# Fitting a nanobody to a helix-turn-helix domain

How does a binder grip a surface where charged, polar and greasy groups sit side by side? This site on a bacterial HTH cro/C1-type domain-containing protein mixes all three across its helices and loops. Covering it displaces water, so the binder has to offer suitable partners in return.

The target sequence: MYKEICTVDYKTLGQNIRRLRVTQGFRQEDLAEKCGCTTSHIGQIENGRVKPSLEMTVRIANALNATTDQLLAHEFSRPEKIYLKEIAERIEKYPVSKRILACEGFNTYLDSLGKFSKT

The starting nanobody (VHH): QVQLVESGGGLAQAGGSLRLSCAASGRTDGIEVAAWFRQPPGKEREFVAAGFRSDGSTYYADSVKGRFTISRDNAKNTVYLQMNSLKPEDTAVYYCAADVVDPYDPGRYHIYWGQGTQVTVSS

Modelled complex:
Amino acid sequence: MYKEICTVDYKTLGQNIRRLRVTQGFRQEDLAEKCGCTTSHIGQIENGRVKPSLEMTVRIANALNATTDQLLAHEFSRPEKIYLKEIAERIEKYPVSKRILACEGFNTYLDSLGKFSKT
Amino acid sequence: QVQLVESGGGLAQAGGSLRLSCAASGRTDGIEVAAWFRQPPGKEREFVAAGFRSDGSTYYADSVKGRFTISRDNAKNTVYLQMNSLKPEDTAVYYCAADVVDPYDPGRYHIYWGQGTQVTVSS
Repeated sequence: MYKEICTVDYKTLGQNIRRLRVTQGFRQEDLAEKCGCTTSHIGQIENGRVKPSLEMTVRIANALNATTDQLLAHEFSRPEKIYLKEIAERIEKYPVSKRILACEGFNTYLDSLGKFSKT
Repeated sequence: QVQLVESGGGLAQAGGSLRLSCAASGRTDGIEVAAWFRQPPGKEREFVAAGFRSDGSTYYADSVKGRFTISRDNAKNTVYLQMNSLKPEDTAVYYCAADVVDPYDPGRYHIYWGQGTQVTVSS
């Protein structure tokens, strides 16, 4: 279970940023100015070569008059991936024994319920 | 450098069709996104449609979705906008745009614009 915890696909995130930038008619320089960073940094983010911080991702979304969901839409084709990532981050703060206990609890719950939903 | 030249504009009646062309010349192998924008009379330029080379995906403004189709002919280095079910509010100067990768800096992109072609839709 732990080995299959999803991560953000920063290459696809960068492609989404470029798509939204182009549909706004913005140069990379224009986006960089709005975000308070260098044009080179925007280029690296668009190519997936750097992982933008949450703060930078929000700044980019705001600059593009978009939501973070629009930037991360590729992750929302399977909305449970975002949810599972958050759960994984929360349980990693516990000792191993408690992490195992939590996962056993999740499996028991899933046996009786069988759904996740998120947008 | 990339140069873009639009053609195919003109007068159409409501419900009619037009096909715009955008011929690209120069370093056309670096074009990663081709797009159409329009500027209605007295209004700001607005997005119409875009096509992405990498995955072939297309995107449309809500106002034209279902009526307009963007396509390309790579052999002719030409991008098309097929406009069906035209409405008077589609009257605008239509601009072709391209987002082109810098040949020496793969993180850098440059936007090139055409000169525009007039589309007028009468009732």

All structures here are computed, and each outcome comes from comparing predicted interfaces, not from measurement. Each candidate is compared with the baseline, the best design so far. Replacements are always in the nanobody, and numbering runs sequentially along each chain, not by an antibody scheme.

## CDR3 and the target's Arg21 to Arg27 stretch

Asp99, in the binder's CDR3 loop, forms a salt bridge with target Arg21 and rests against Val22. What does D99S do?

Result: The candidate ranks far lower, and the prediction finds no reliable placement for it. Serine is small and neutral, so the lost charge pairing is the likely cause.

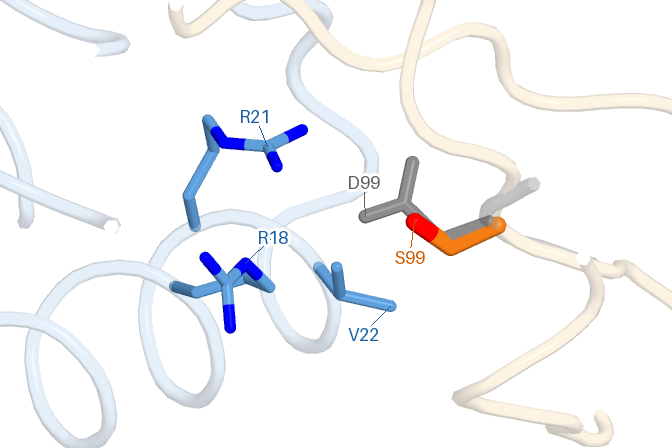
D99S laid onto the baseline pose near target Arg18, Arg21 and Val22, with the old side chain gray, the new one orange and target residues blue. Throughout, dashed lines are the polar contacts of just the one model drawn; only those that persist from model to model count as bonds in the text.

Further along CDR3, Ile111 lies against target Phe26. How does I111E fare?

Result: It comes out far behind, with no dependable binding arrangement. A carboxylate is probably costly to strip of water where a hydrocarbon used to sit.

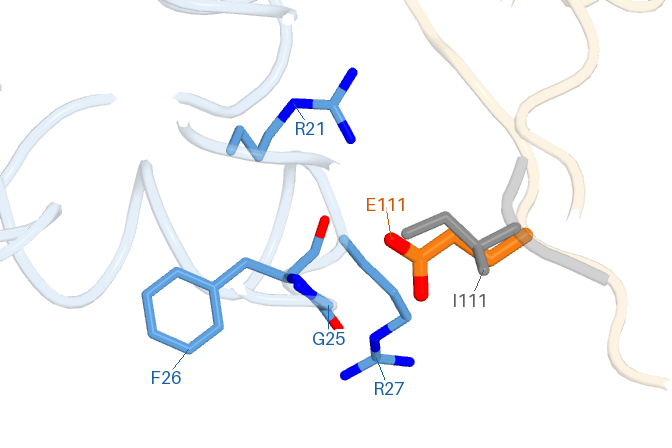
I111E laid onto the baseline pose beside target Gly25, Phe26 and Arg27.

What if the same isoleucine, next to target Phe26, becomes leucine in I111L?

Result: This one ranks far higher and becomes the baseline. Leu111 settles against target Gly25 and Arg27. Leucine is similarly hydrophobic but branches further from the backbone, which may suit the contour of this loop.

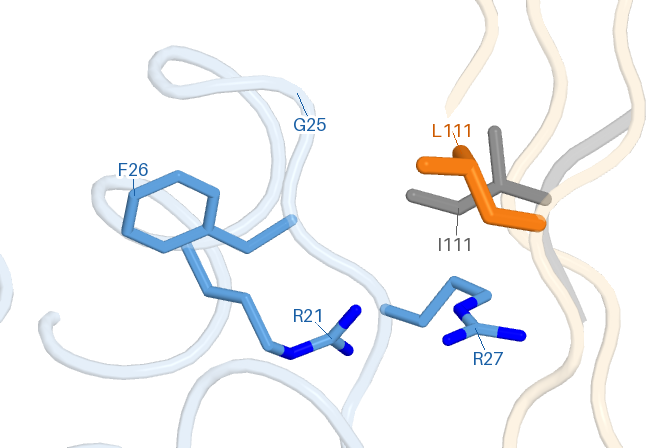
I111L beside target Gly25, Phe26 and Arg27.

## CDR3 around target Gln28

Binder Arg108 pairs with target Glu29 and touches Thr39, while binder Tyr109 lies against target Arg18 and Gln28, making a backbone hydrogen bond to the latter. What happens with R108L/Y109V?

Result: The pair falls far behind in the prediction. Leu108 still touches Thr39 and Val109 still holds Gln28, but the salt bridge and the Arg18 contact disappear, as does some packing on target Val22 and Gly25. The blame cannot be divided between the replacements.

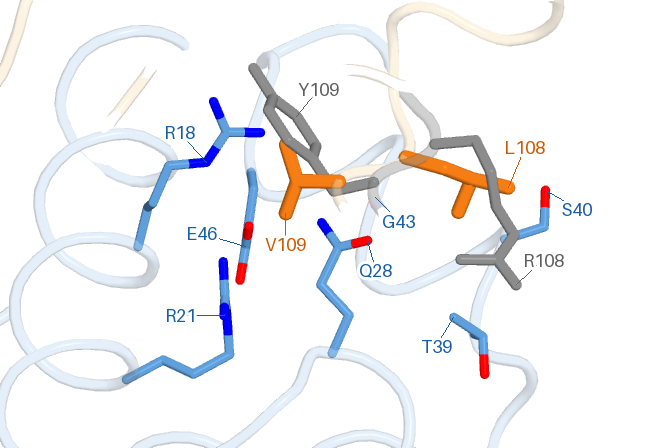
R108L/Y109V among target Arg18, Gln28 and Thr39.

Does R108N, changing only the binder's partner for target Glu29 and Thr39, move the ranking?

Result: It ranks far lower. Asn108 only grazes target Gln28, Thr39, Ser40 and Gly43. Arginine's reach and positive charge seem to matter, since a short neutral amide cannot reproduce the bridge to Glu29.

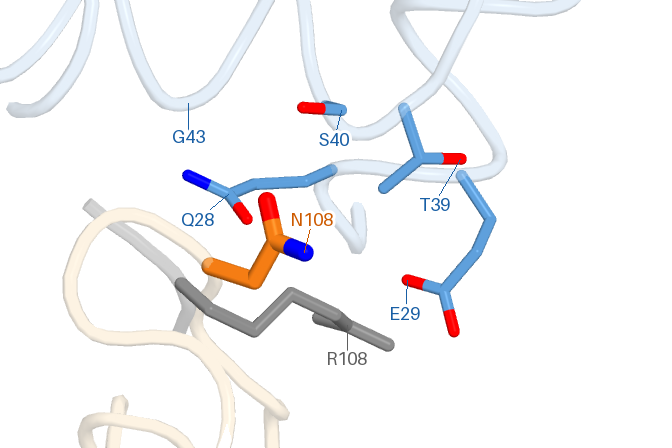
R108N near target Gln28, Glu29 and Thr39.

Y109F removes the hydroxyl from the binder ring that meets target Arg18 and Gln28. What follows?

Result: The ranking is essentially unchanged, and tyrosine stays. Phe109 keeps the same packing and backbone hydrogen bond, suggesting that the hydroxyl contributes little.

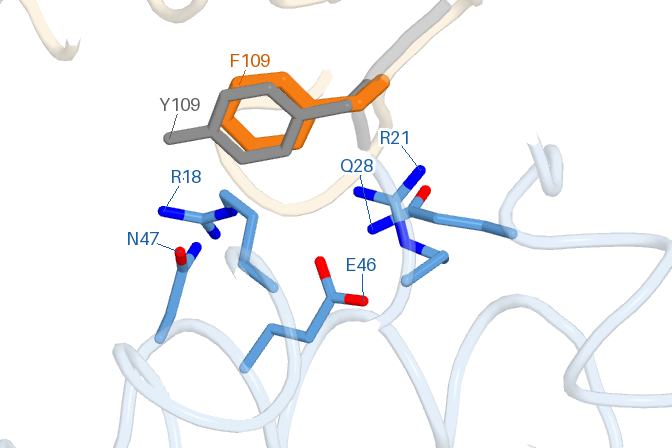
Y109F with target Arg18, Gln28 and Asn47.

Binder Gly107 meets the target only through a backbone hydrogen bond to Gln28. How does G107D compare?

Result: It comes out ahead and joins Leu111 in the baseline. Asp107 keeps that bond, lies against target Gly43 and Gln44, hydrogen-bonds to Asn47 and forms a salt bridge with Arg49. The extra contact may help in this setting, though that does not make any one interaction necessary.

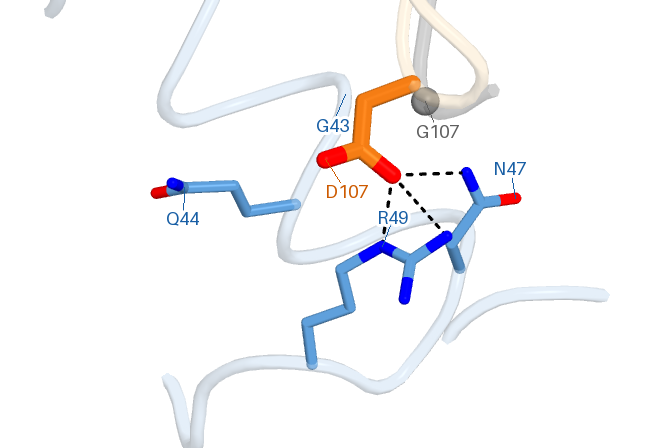
G107D facing target Gly43, Gln44, Asn47 and Arg49.

What does Y109E do, putting an acid where the binder's tyrosine meets target Arg18 and Gln28?

Result: The candidate ranks lower. Glu109 gains salt bridges to target Arg18 and Arg21, but also sits close to target Glu46. Repulsion between the acids, together with the cost of burying a charge, plausibly outweighs the new pairings.

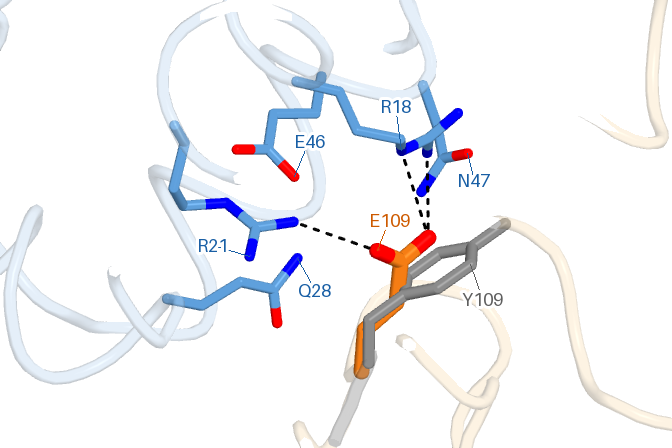
Y109E among target Arg18, Arg21, Gln28 and Glu46.

## Across the CDRs, along the target's Arg18 to Thr23 helix

Phe52 in CDR2 leans on target Arg19, and binder Asp99 engages target Arg21 and Val22. Where does F52I/D99N land?

Result: Far behind, without a trustworthy docked structure. Losing the charge at 99 would fit the D99S outcome, but the missing ring at 52 could also contribute.

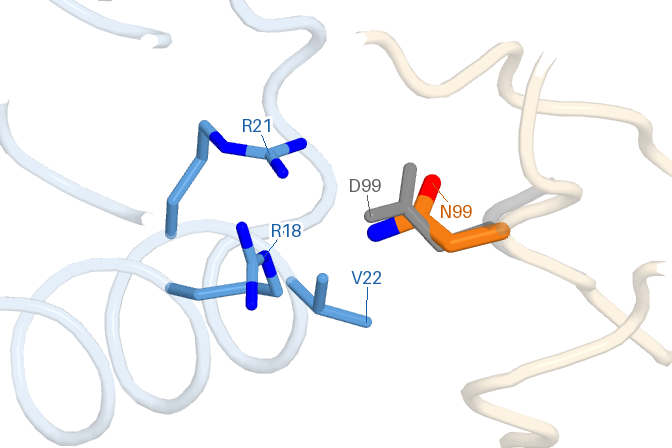
D99N laid onto the baseline pose near target Arg18, Arg21 and Val22.

Binder Tyr109 touches target Arg18 and Gln28, and binder Leu111 touches target Gly25 and Arg27. What if both turn acidic in Y109E/L111D?

Result: The design ranks far lower, and the nanobody shifts on the target. Glu109 now pairs with target Arg49 and Asp111 with target Arg21, while contacts such as binder Phe37 on target Thr23 are lost. The new salt bridges apparently fail to compensate for the original fit.

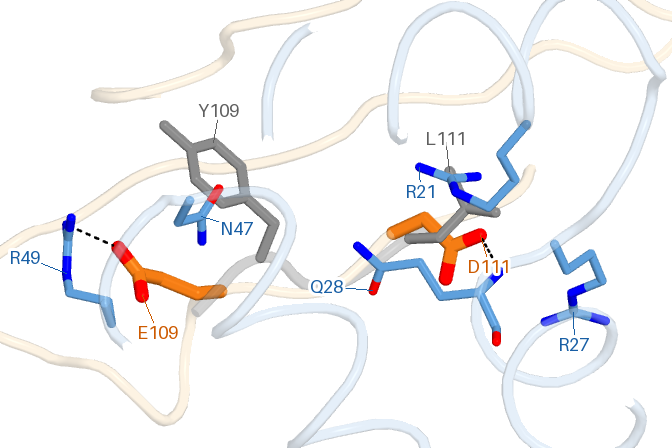
Y109E/L111D, with the old binder laid onto the new pose, near target Arg21, Gln28, Asn47 and Arg49.

Val33 in CDR1 sits against target Val22, and binder Phe52 against target Arg19. How does V33A/F52W do?

Result: It ranks higher, and both replacements are carried forward. Ala33 hardly reaches Val22, while Trp52 spans target Arg19 and Thr23. Binder Ser54 and Ser57 gain hydrogen bonds to Arg19 as binder Tyr59 loses contact with it, and framework Phe37 picks up target Gln24. The larger ring and smaller alanine may let this face settle differently, but neither is tested alone.

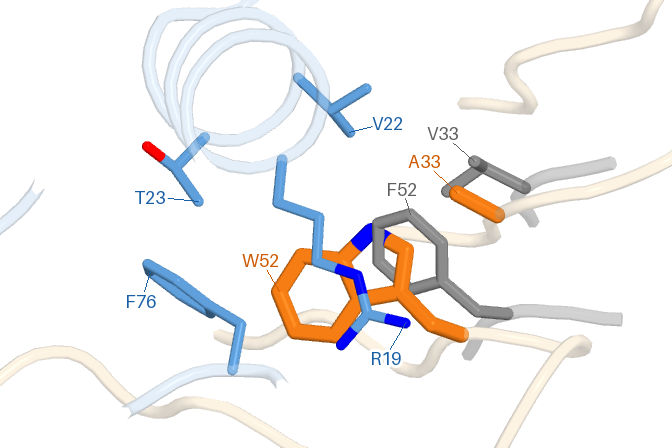
V33A/F52W beside target Arg19, Val22 and Thr23.

## CDR3 between target Arg21 and Arg49

Binder Asp107 contacts target Gln28, Gly43 and Asn47 and pairs with Arg49. What is the effect of D107N?

Result: The two designs come out about level, so aspartate stays. Asn107 keeps the hydrogen bonds to Gln28 and Asn47 without the salt bridge, which therefore looks dispensable.

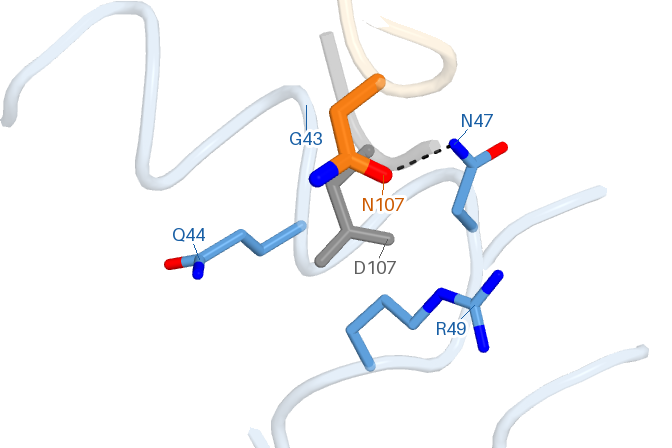
D107N with target Gly43, Gln44, Asn47 and Arg49.

And D107G, which removes the binder side chain touching target Gly43, Asn47 and Arg49?

Result: The ranking hardly moves. Gly107 retains only the backbone bond to target Gln28, and binder Pro106 loses its bond to Asn47. Aspartate's earlier advantage does not reappear on this baseline, and the contacts do not explain why.

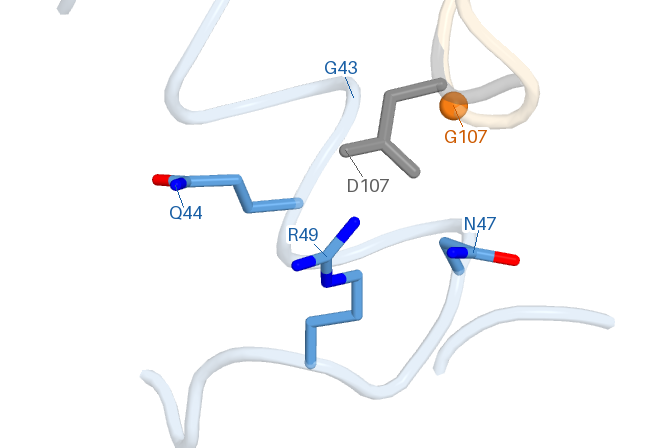
D107G near target Gly43, Gln44, Asn47 and Arg49.

D99A puts a methyl group where the binder's aspartate meets target Arg21 and Val22. How does it rank?

Result: Far lower, with no convincing placement on the target. As with serine, the probable cause is that Arg21 loses its counter-charge.

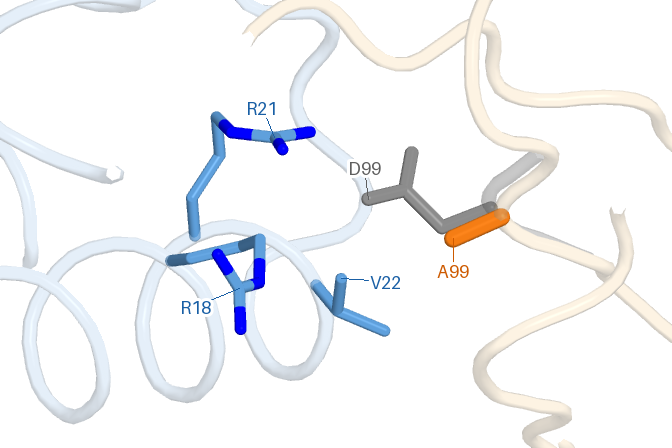
D99A laid onto the baseline pose beside target Arg18, Arg21 and Val22.

What about D99E, which lengthens that same side chain beside target Arg21 and Val22?

Result: It roughly ties with the baseline, which keeps Asp99. Glu99 preserves the salt bridge but gives up the Val22 contact. Charge appears to matter more here than exact length.

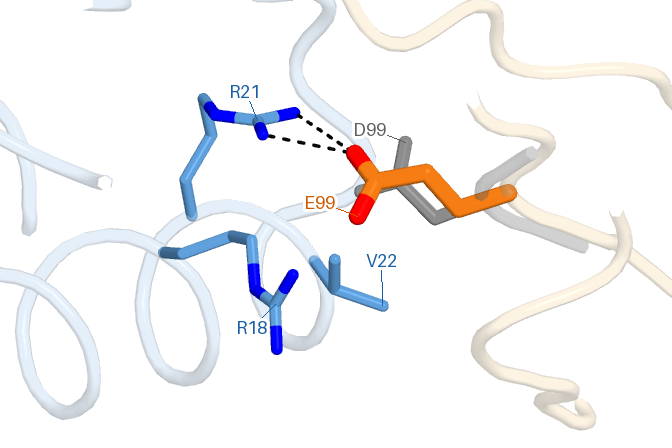
D99E with target Arg18, Arg21 and Val22.

Y109Q trades the binder ring on target Arg18 and Gln28 for a neutral amide. Where does it place?

Result: About even, and the baseline stands. Gln109 keeps the packing and the backbone bond, although CDR2's contacts with target Arg19 rearrange. A ring seems optional, and the contrast with similarly shaped glutamate points to charge as the trouble in Y109E.

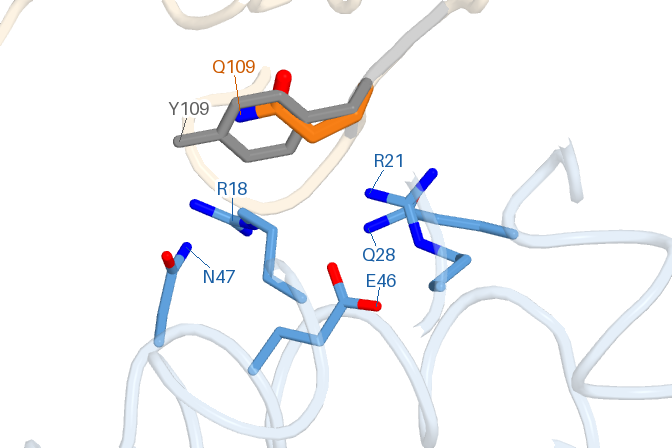
Y109Q among target Arg18, Gln28 and Glu46.

What happens when D107K reverses the charge of the binder residue paired with target Arg49?

Result: The prediction shows no clear difference, and lysine is not adopted. Lys107 lies along target Gly43, Gln44, Asn47 and Arg49 and keeps the backbone bond to Gln28. Its flexibility may let the positive tip avoid the arginine.

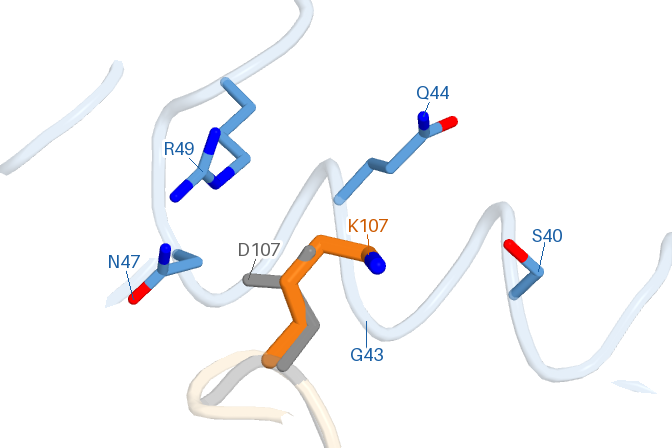
D107K beside target Gly43, Gln44, Asn47 and Arg49.

How does D107E fare, with a longer acid where the binder's aspartate meets target Gly43, Asn47 and Arg49?

Result: It ranks alongside the baseline, which is retained. Glu107 keeps the Arg49 bridge and the backbone bond to target Gln28, but not the hydrogen bond to Asn47. That backbone bond is common to every residue tried here, which may explain the tolerance.

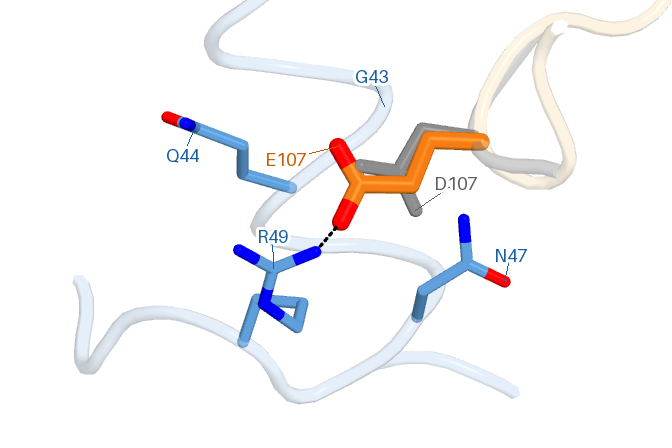
D107E facing target Gly43, Gln44, Asn47 and Arg49.

## The whole interface

The best design overall carries V33A/F52W/G107D/I111L. It ranks far higher than the start, and its interface is predicted with confidence.

Its sequence: QVQLVESGGGLAQAGGSLRLSCAASGRTDGIEAAAWFRQPPGKEREFVAAGWRSDGSTYYADSVKGRFTISRDNAKNTVYLQMNSLKPEDTAVYYCAADVVDPYDPDRYHLYWGQGTQVTVSS

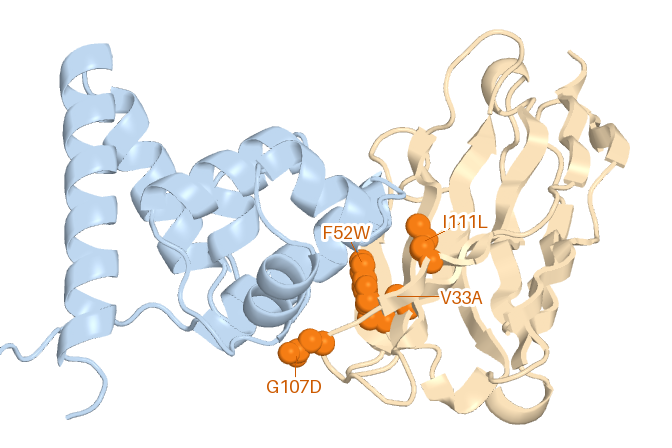
The final complex, with the target pale blue, the binder pale orange and the side chains of V33A/F52W/G107D/I111L as orange spheres.

What does this target want from a binder? The predictions favor well-placed charges in CDR3: aspartate or glutamate at 99 for target Arg21, and arginine at 108 for target Glu29. They also favor leucine at 111, over even isoleucine, against the target loop around Gly25.

Along the target helix, they prefer binder Trp52 and Ala33, taken together. In that model, binder Ser54, Asp55 and Ser57 surround target Arg19, while framework Phe37 and Phe47 cover target Thr23, though these positions are never varied.

Binder positions 107 and 109 hold target Gln28 through backbone hydrogen bonds and allow more freedom. Position 107 accepts glycine, an amide or either charge on the final baseline, and 109 accepts tyrosine, phenylalanine or glutamine.

The predictions argue against neutral residues at 99 or 108 and against acids at 109 or 111. Even on a surface this rich in arginine, an added salt bridge is no guarantee of a higher rank, because the charge has to suit its other neighbours too.